# Shaping a minibinder against a Tautonia cytochrome c

The surface covered by this binder lay along the helices of a cytochrome c from Tautonia. It was largely a strip of nonpolar side chains and threonines, with charged residues toward either end. The binder, an 89-residue helical protein, laid its first two helices against it.

Target sequence: MTAPRSRRPGPGLRWLALLVAGSALAISPAGRPASGGPQDPDSPQDPRTALMRQKLDHAQRILGGLTEGRFGPISRSARALEEISREAARHNLPTADYRRFSDEFRRLTASLAKHADAEDLDAATLAYVQLTINCVDCHKYVRIQTLPAGPPQ

Starting binder: SSSEKAIDQIFKALMKLLEKMKEDEDEDDSFYEFEYKELYQLLAAVKLILRKRNPDKYEEYIKEFEKQKAEREKEYEEREKKKEERKKQ

Co-folded model of the target and the binder:
């Protein structure tokens, strides 16, 4: 076993990755089998991959808007995320728990758009952090469903 | 006051997020390295918002956040040391 030399960055970078996985793009249900499926995030032919890229782009636009206090971009991208989540539900896990995470995602993106329309930066910021927490929880759920039995937590 | 309540709620939500990440660290998923940039951008955006909305409390919130982050990094390093010691045996 040679894993100790994996050039791992410090523990802060590990925390960073978990949050973005929760942006729903990381919950692609296929997990990565060895190969060759339309599950490759970079494949332009997989509609799930295209939707996941759009989700990420809109999440970054919302962060920019929050940083700069620009409400139009926040509202437009939050509405786009709601629509993308609705489309993504057609391609994802058919479990009740995944539907609950997806419903909550859409509730939070609708709330985010509403707060941006009201020019309430604080409420929009809180909604976005809550959206991020929902994405982290959903990522943990999907990861447990797709991994062999790991050590107990 | 009303702005202060909202900022306290944002800070508490950030602490909850840190705690959730603390509970389930699996460092060997290459997906994590790809996505760390977006989390860093979220943290930077929230710090800027806290600074803009409540600069008097900004230093207090950031100190507490960095303290918990440093404690988390120390715990992670101790666990890695224990894993390495067990492998030598």
């Amino acid at each position: 076993m040679t894993a100790p030399r994996s050039r791992r960055p410090g523990p802060g970078l590990r925390w960073l990755a978990l949050l973005v996985a929760g942006s729903a793009l990381a919950i692609s249900p296929a997990g990565r089998p060895a190969s060759g499926g339309p599950q490759d995030p970079d494949s332009p032919q997989d509609p799930r991959t295209a939707l996941m890229r759009q989700k990420l782009d809109h999440a970054q636009r919302i962060l920019g808007g929050l940083t700069e206090g620009r409400f139009g971009p926040i509202s437009r991208s939050a509405r786009a995320l709601e629509e993308i989540s609705r489309e993504a539900a057609r391609h994802n896990l058919p479990t009740a728990d995944y539907r609950r995470f997806s419903d909550e995602f859409r509730r939070l993106t609708a709330s985010l758009a509403k707060h941006a329309d009201a020019e309430d930066l604080d409420a929009a910021t809180l909604a976005y952090v809550q959206l991020t927490i929902n994405c982290v929880d959903c990522h943990k759920y999907v990861r447990i469903q797709t991994l062999p039995a790991g050590p107990p937590q | 006051s009303s702005s202060e309540k909202a900022i306290d709620q944002i800070f508490k939500a950030l602490m909850k997020l840190l705690e959730k990440m603390k509970e389930d660290e699996d460092e060997d998923d290459s997906f994590y390295e790809f996505e760390y940039k977006e989390l860093y951008q979220l943290l930077a955006a929230v710090k800027l918002i806290l600074r803009k909305r409540n600069p008097d409390k900004y230093e207090e919130y950031i100190k507490e956040f960095e303290k918990q982050k440093a404690e988390r990094e120390k715990e992670y390093e101790e666990r890695e040391k224990k894993k390495e010691e067990r492998k030598k045996q």

Nothing was measured in the laboratory: all structures and outcomes here are computational predictions.

At the start, the binder's first helix ran from target Asp122, past Leu126, Val129 and Ile133, to Asp137 and Lys140. Its second helix covered target Leu63, Leu66, Thr67 and Tyr128. A script chose the swaps, all in the binder, and each mutant was built on the running best and compared with it.

## 1. p.Ala6Thr and p.Leu42Ile

This mutant came out ahead in the prediction and became the running best. In the first helix, Ala6 had rested on target Asp122, and the larger threonine also reached Leu126. In the second, Ile42 kept the leucine's contacts with target Leu63 and Tyr128 but gave up Thr132. The extra packing at position 6 may have helped, though the binder also shifted, and neither swap was tried alone.

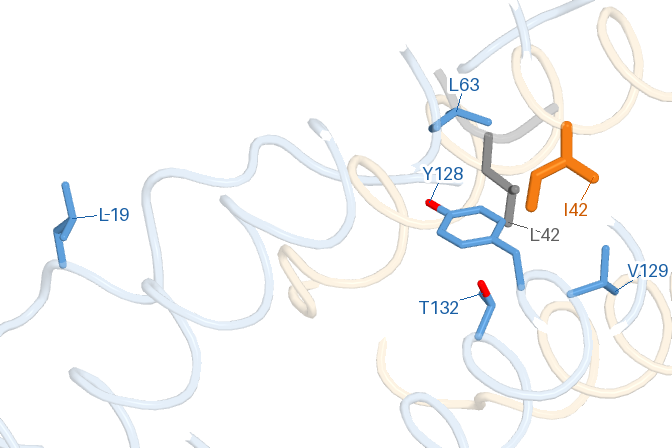
The p.Leu42Ile swap, with the old side chain in gray, the new one in orange, and target residues including Leu63, Tyr128 and Thr132 in blue. Each close-up shows one of several predicted models, with close polar atoms joined by dashes; the text counts only contacts that most of the models share.

## 2. p.Ile10Glu and p.Lys69Tyr

By the model, this pair was far less likely to bind, and it could not be placed reliably. Ile10, in the first helix, had packed against target Asp122, Thr125 and Leu126. A glutamate there would bring a negative charge into a packed site beside an aspartate, a plausible cause of the loss. Removing Lys69 from the third helix should have eased a repulsion with target Arg7, but any such benefit was hidden.

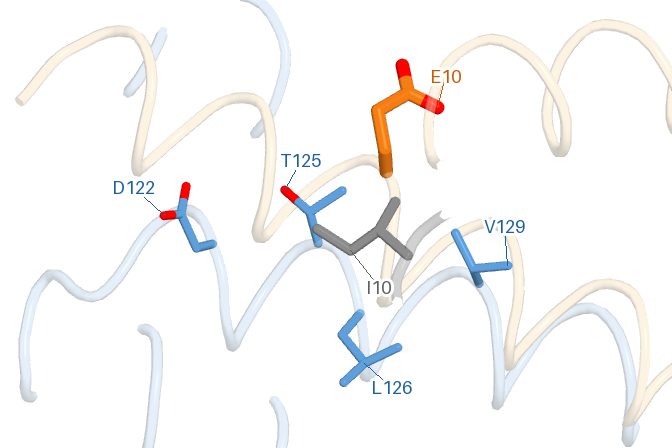
The p.Ile10Glu swap, laid onto the earlier pose, beside target Asp122, Thr125 and Leu126.

## 3. p.Ser3Lys, p.Ile10Thr and p.Ser30Asp

Together these swaps were predicted to be harmful. Binder Ser3 had hydrogen-bonded to target Asp122, which the lysine only grazed despite its opposite charge. Thr10, smaller and more polar than isoleucine, held target Leu126 but let go of Asp122 and Thr125. Loop position 30 made no lasting contact in either form, so a loosened first helix seemed the likeliest explanation.

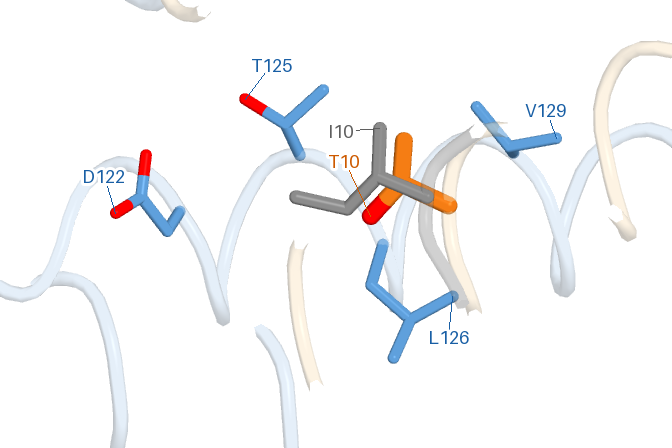
The p.Ile10Thr swap near target Asp122, Thr125, Leu126 and Val129.

## 4. p.Glu33Arg and p.Ile42His

The mutant fell behind in the prediction, and its placement was uncertain. Glu33, in the binder's loop, had no regular partner, whereas Ile42 had sat against target Leu63 and Tyr128. A polar histidine ring probably suited that greasy spot poorly, although the arginine may have contributed.

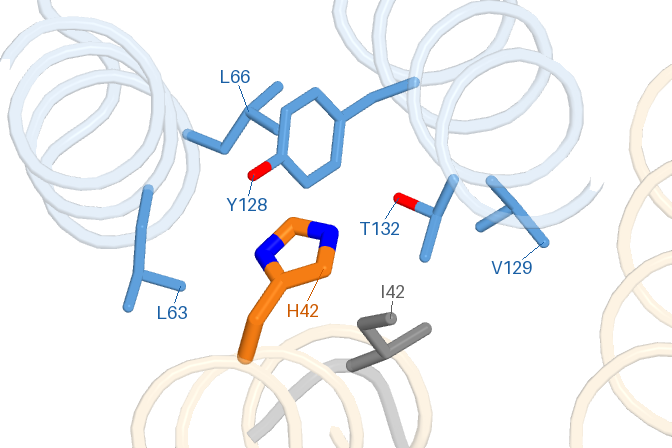
The p.Ile42His swap among target Leu63, Leu66, Tyr128 and Thr132.

## 5. p.Ile10Thr and p.Tyr40Leu

This combination was less likely to bind, by the model, which found no dependable arrangement for it. Tyr40, in the second helix, had not engaged the target. Threonine at position 10 had now appeared in two losing mutants with different companions, suggesting that isoleucine's nonpolar bulk mattered against target Thr125 and Leu126.

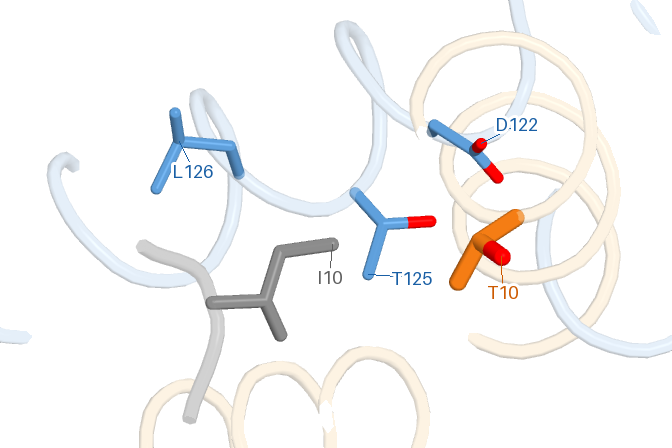
The p.Ile10Thr swap, superposed on the earlier pose, with target Asp122, Thr125 and Leu126.

## 6. p.Ile10Tyr, p.Glu38Leu and p.Tyr76Ile

The triple mutant came out far behind in the prediction, without a trustworthy pose. Binder Glu38 had only brushed target Leu56, Gln60 and Tyr128, and Tyr76, in the third helix, had leaned on target Pro11. Tyrosine may have been too large for the space Ile10 filled. Acidic, small polar and aromatic replacements there had all accompanied losses, though always alongside other swaps.

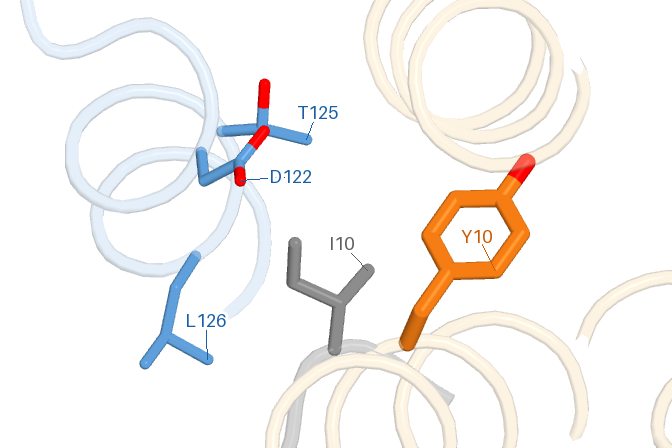
The p.Ile10Tyr swap, placed on the earlier pose, next to target Asp122, Thr125 and Leu126.

## 7. p.Ser3Ala and p.Asp29Tyr

These swaps were predicted to be harmful, and the binder's position became unclear. Each removed a polar link: Ser3 had hydrogen-bonded to target Asp122, and Asp29, in the loop, had formed a salt bridge with target Arg143. Alanine lacks the hydroxyl and tyrosine the charge, so either loss could have been responsible.

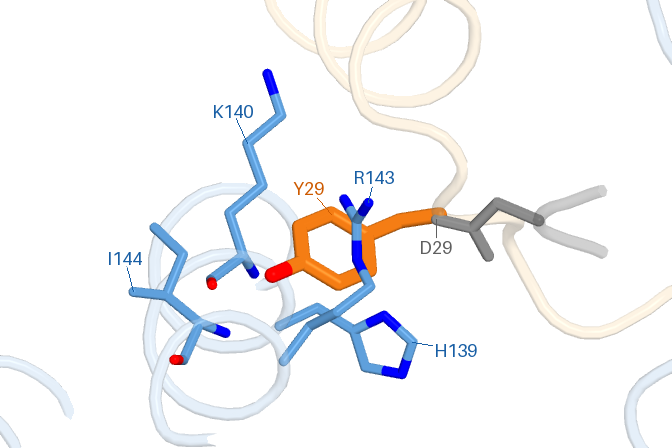
The p.Asp29Tyr swap, laid onto the earlier pose, near target His139, Lys140 and Arg143.

## 8. p.Tyr40Thr

This swap was predicted to be harmless but no real help, and it was not kept. Neither side chain held on to the target. The binder shifted and its Asp28 picked up a salt bridge with target Arg143, without a net gain. That tolerance at position 40 added to the suspicion that Thr10 had caused the loss in mutant 5.

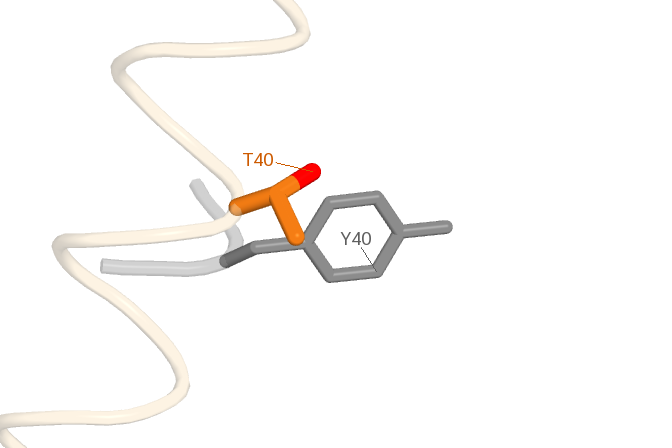
The p.Tyr40Thr swap, with the old binder laid onto the new pose and no target residue near enough to draw.

## 9. p.Leu48Ile

The mutant came out about level in the prediction, leaving the running best in place. Leu48, in the second helix, had touched target Thr67 in the starting design but no longer did so consistently. Isoleucine did not either, so the exchange probably had little to act on.

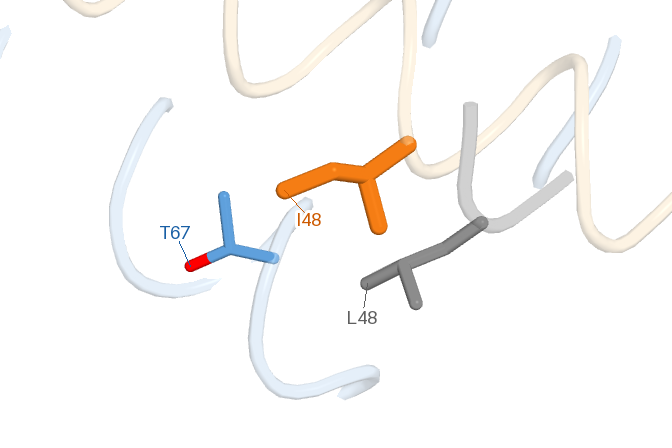
The p.Leu48Ile swap beside target Thr67.

## 10. p.Asp26Ser and p.Glu77Arg

By the model, this pair was about as likely to bind as the running best, and it was set aside. Binder positions 26, in the loop, and 77, in the third helix, lacked stable target contacts before and after. Removing one charge and reversing another apparently mattered little away from the interface.

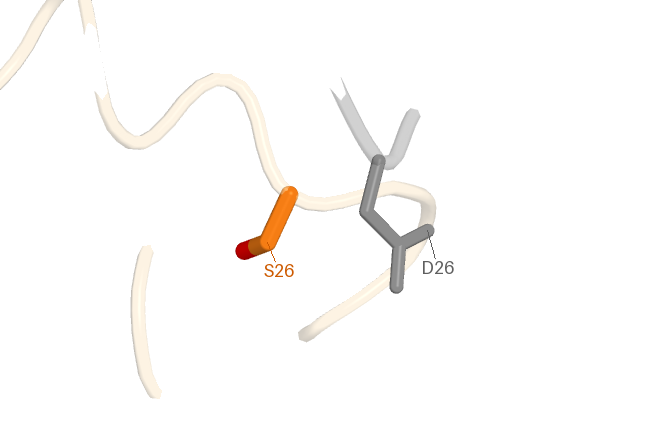
The p.Asp26Ser swap, with the old binder superposed on the new pose and no target residue within drawing range.

## 11. p.Thr6Leu and p.Ile7Lys

The prediction put this mutant far behind and gave it no convincing placement. Binder Thr6 had fitted against target Asp122 and Leu126, while Ile7 just skimmed Asp122. Leucine may have crowded a site that had accepted alanine and threonine, or lysine may have disturbed the helix's packing. A new positive charge near the aspartate evidently did not rescue the pair.

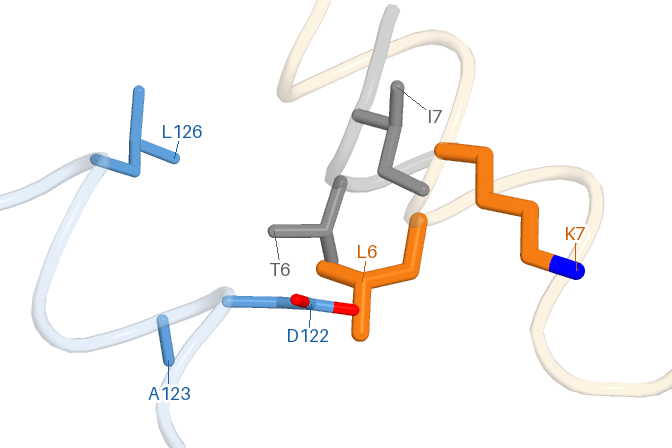
The p.Thr6Leu and p.Ile7Lys swaps, laid onto the earlier pose, by target Asp122, Ala123 and Leu126.

## 12. p.Arg53His

The predicted effect was roughly neutral, and the arginine stayed. Binder Arg53, in the second helix, had formed a salt bridge with target Asp122, whereas histidine lay against Leu121. The new packing may have compensated for the lost ion pair.

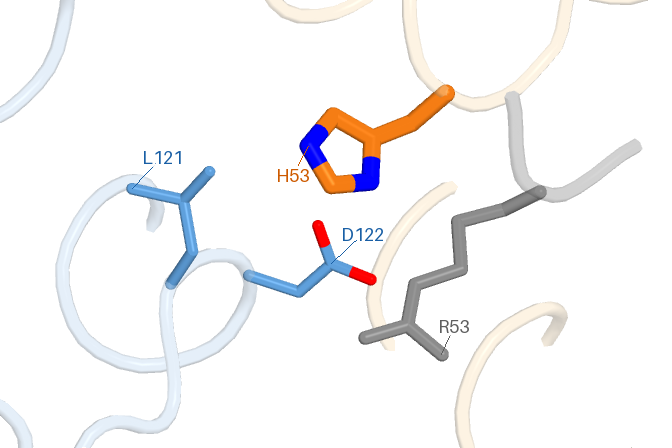
The p.Arg53His swap with target Leu121 and Asp122.

## 13. p.Glu23Asp

This swap was predicted to be helpful and gave a new running best. Glu23, in the first helix, had formed a salt bridge with target Lys140, which the shorter aspartate scarcely reached. The binder shifted, and its Glu38 gained a hydrogen bond to target Gln60. The local contacts did not explain the improvement, which may have come from the altered seating.

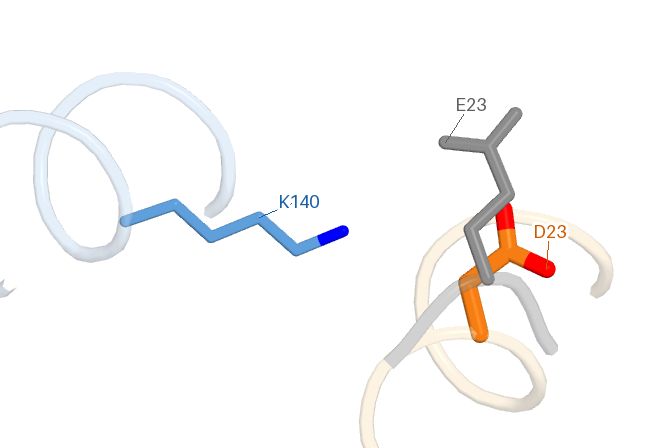
The p.Glu23Asp swap facing target Lys140.

## 14. p.Leu17Tyr

By the model, this single swap made the binder far less likely to bind, and no reliable complex emerged. Leu17, in the first helix, had nestled against target Thr132 and Ile133. A long, rigid ring tipped with a hydroxyl probably could not fit where the compact leucine had.

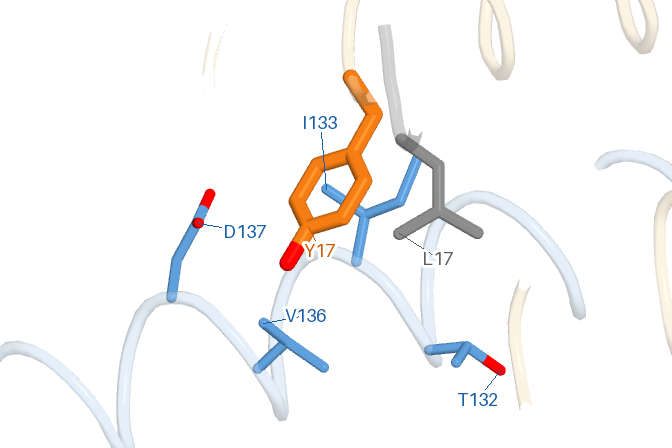
The p.Leu17Tyr swap against target Thr132, Ile133, Val136 and Asp137.

## 15. p.Ile49Leu

The mutant came out behind in the prediction. Ile49, in the second helix, had touched both target Leu66 and Thr67, but leucine kept only Leu66. The binder moved, and its Glu38 lost the hydrogen bond to target Gln60. Since the two side chains are isomers, shape seemed to matter here beyond hydrophobicity.

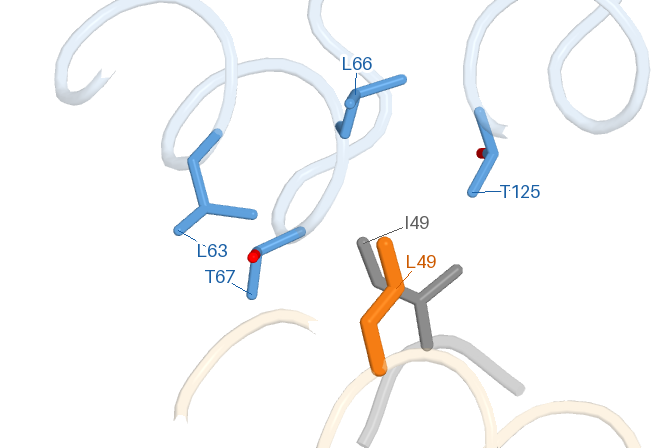
The p.Ile49Leu swap near target Leu63, Leu66, Thr67 and Thr125.

## 16. p.Asp29Glu, p.Ser30Thr and p.Ile49Val

This set was predicted to be harmful. The binder's loop positions 29 and 30 had no persistent contacts on either side of the change. Val49 left target Leu66 and Thr67 for Leu121, and binder Leu14 replaced Val46 against target Val129. Valine branches like isoleucine but is shorter, so position 49 may have needed both the branching and the reach, although the loop swaps could not be excluded.

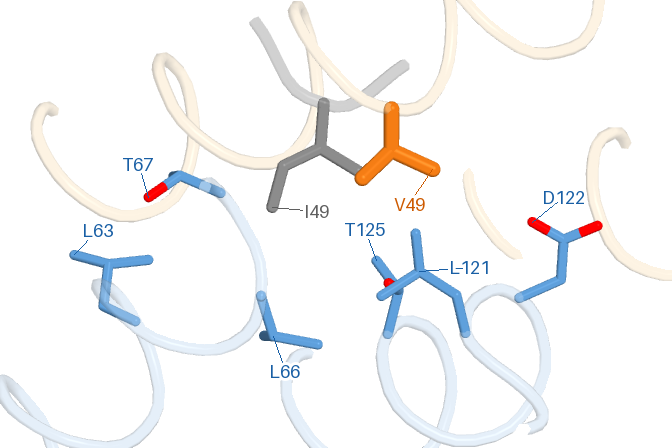
The p.Ile49Val swap among target Leu66, Thr67, Leu121 and Thr125.

## 17. p.Asn54His

By the model, this mutant was more likely to bind, and it became the running best. Asn54, just past the second helix, had no steady partner, while histidine both packed against target Asp122 and hydrogen-bonded to it. Binder Arg53 also settled onto target Leu121. These gains apparently outweighed the loss of two hydrogen bonds, from binder Ser3 to target Asp122 and from binder Glu38 to target Gln60.

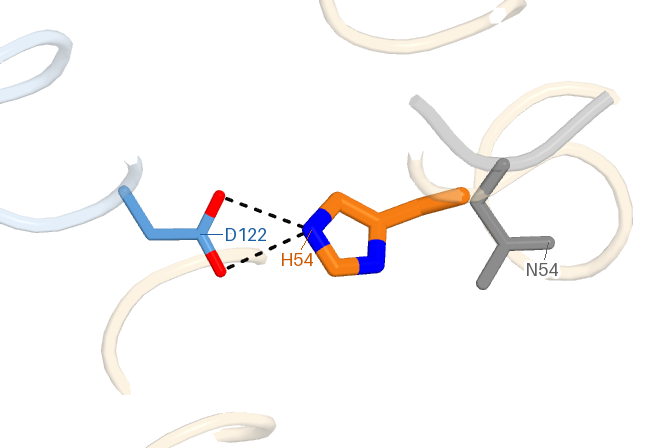
The p.Asn54His swap next to target Asp122.

## 18. p.Ser30Asp, p.Phe34Tyr and p.Val46Ile

The three swaps came out ahead in the prediction and were kept. In the second helix, Val46 had touched only target Val129, whereas isoleucine also reached Tyr128 and Thr132. Asp30 stayed clear of the target, and Tyr34 merely grazed the target's Arg53. Fuller packing at position 46 was the most plausible benefit, but it was not isolated.

As the binder shifted, its Met21 met target Val136, its Glu38 met target Leu56, and its Arg53 hydrogen-bonded to the backbone of target Leu66. Target Asp122 lost its salt bridge to binder Arg53 and its hydrogen bond to His54, and binder Thr6 left target Leu126.

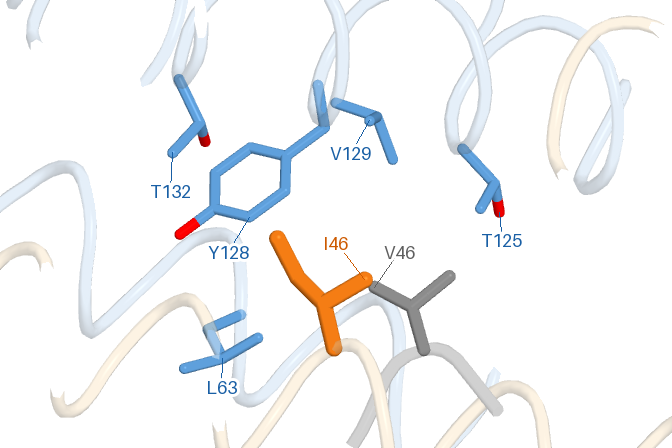
The p.Val46Ile swap against target Tyr128, Val129 and Thr132.

## The overall best design

Mutant 18 was the overall best, far ahead of the start in the prediction and with a confidently modelled interface. It carried p.Ala6Thr, p.Glu23Asp, p.Ser30Asp, p.Phe34Tyr, p.Leu42Ile, p.Val46Ile and p.Asn54His.

Final binder: SSSEKTIDQIFKALMKLLEKMKDDEDEDDDFYEYEYKELYQILAAIKLILRKRHPDKYEEYIKEFEKQKAEREKEYEEREKKKEERKKQ

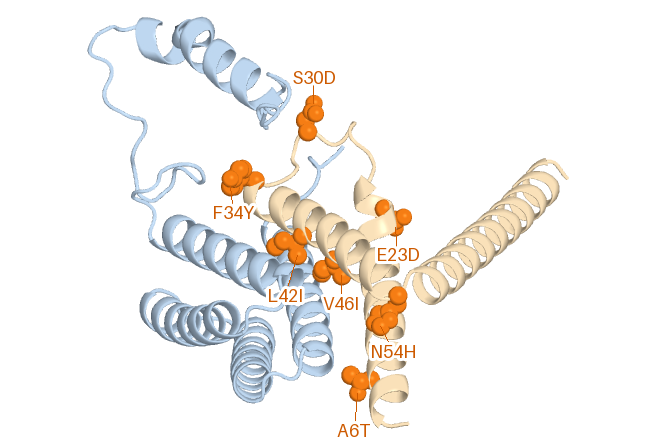
The whole final complex, with the target in pale blue, the binder in pale orange, and side chains that differ from the start as orange spheres.

## What this target wants

The predictions favored closely fitted aliphatic side chains along the central strip. On the binder's first helix, that meant Ile10 against target Thr125 and Leu126, Leu17 against Thr132 and Ile133, and a small residue at position 6. On the second, it meant isoleucines at 42, 46 and 49, covering target Tyr128, Val129, Thr132, Leu66 and Thr67.

Polar partners suited the edges. In the final model, binder Lys20 paired with target Asp137, and binder Asp24 with target Lys140 and Arg143, though neither was varied. Histidine was favored at position 54, while individual salt bridges from positions 23 and 53 appeared dispensable.

The predictions argued most directly against tyrosine at 17 and leucine at 49. From mutants with several swaps, they also cautioned against charged, polar or aromatic residues at 10, histidine at 42, valine at 49, and leucine at 6 combined with lysine at 7.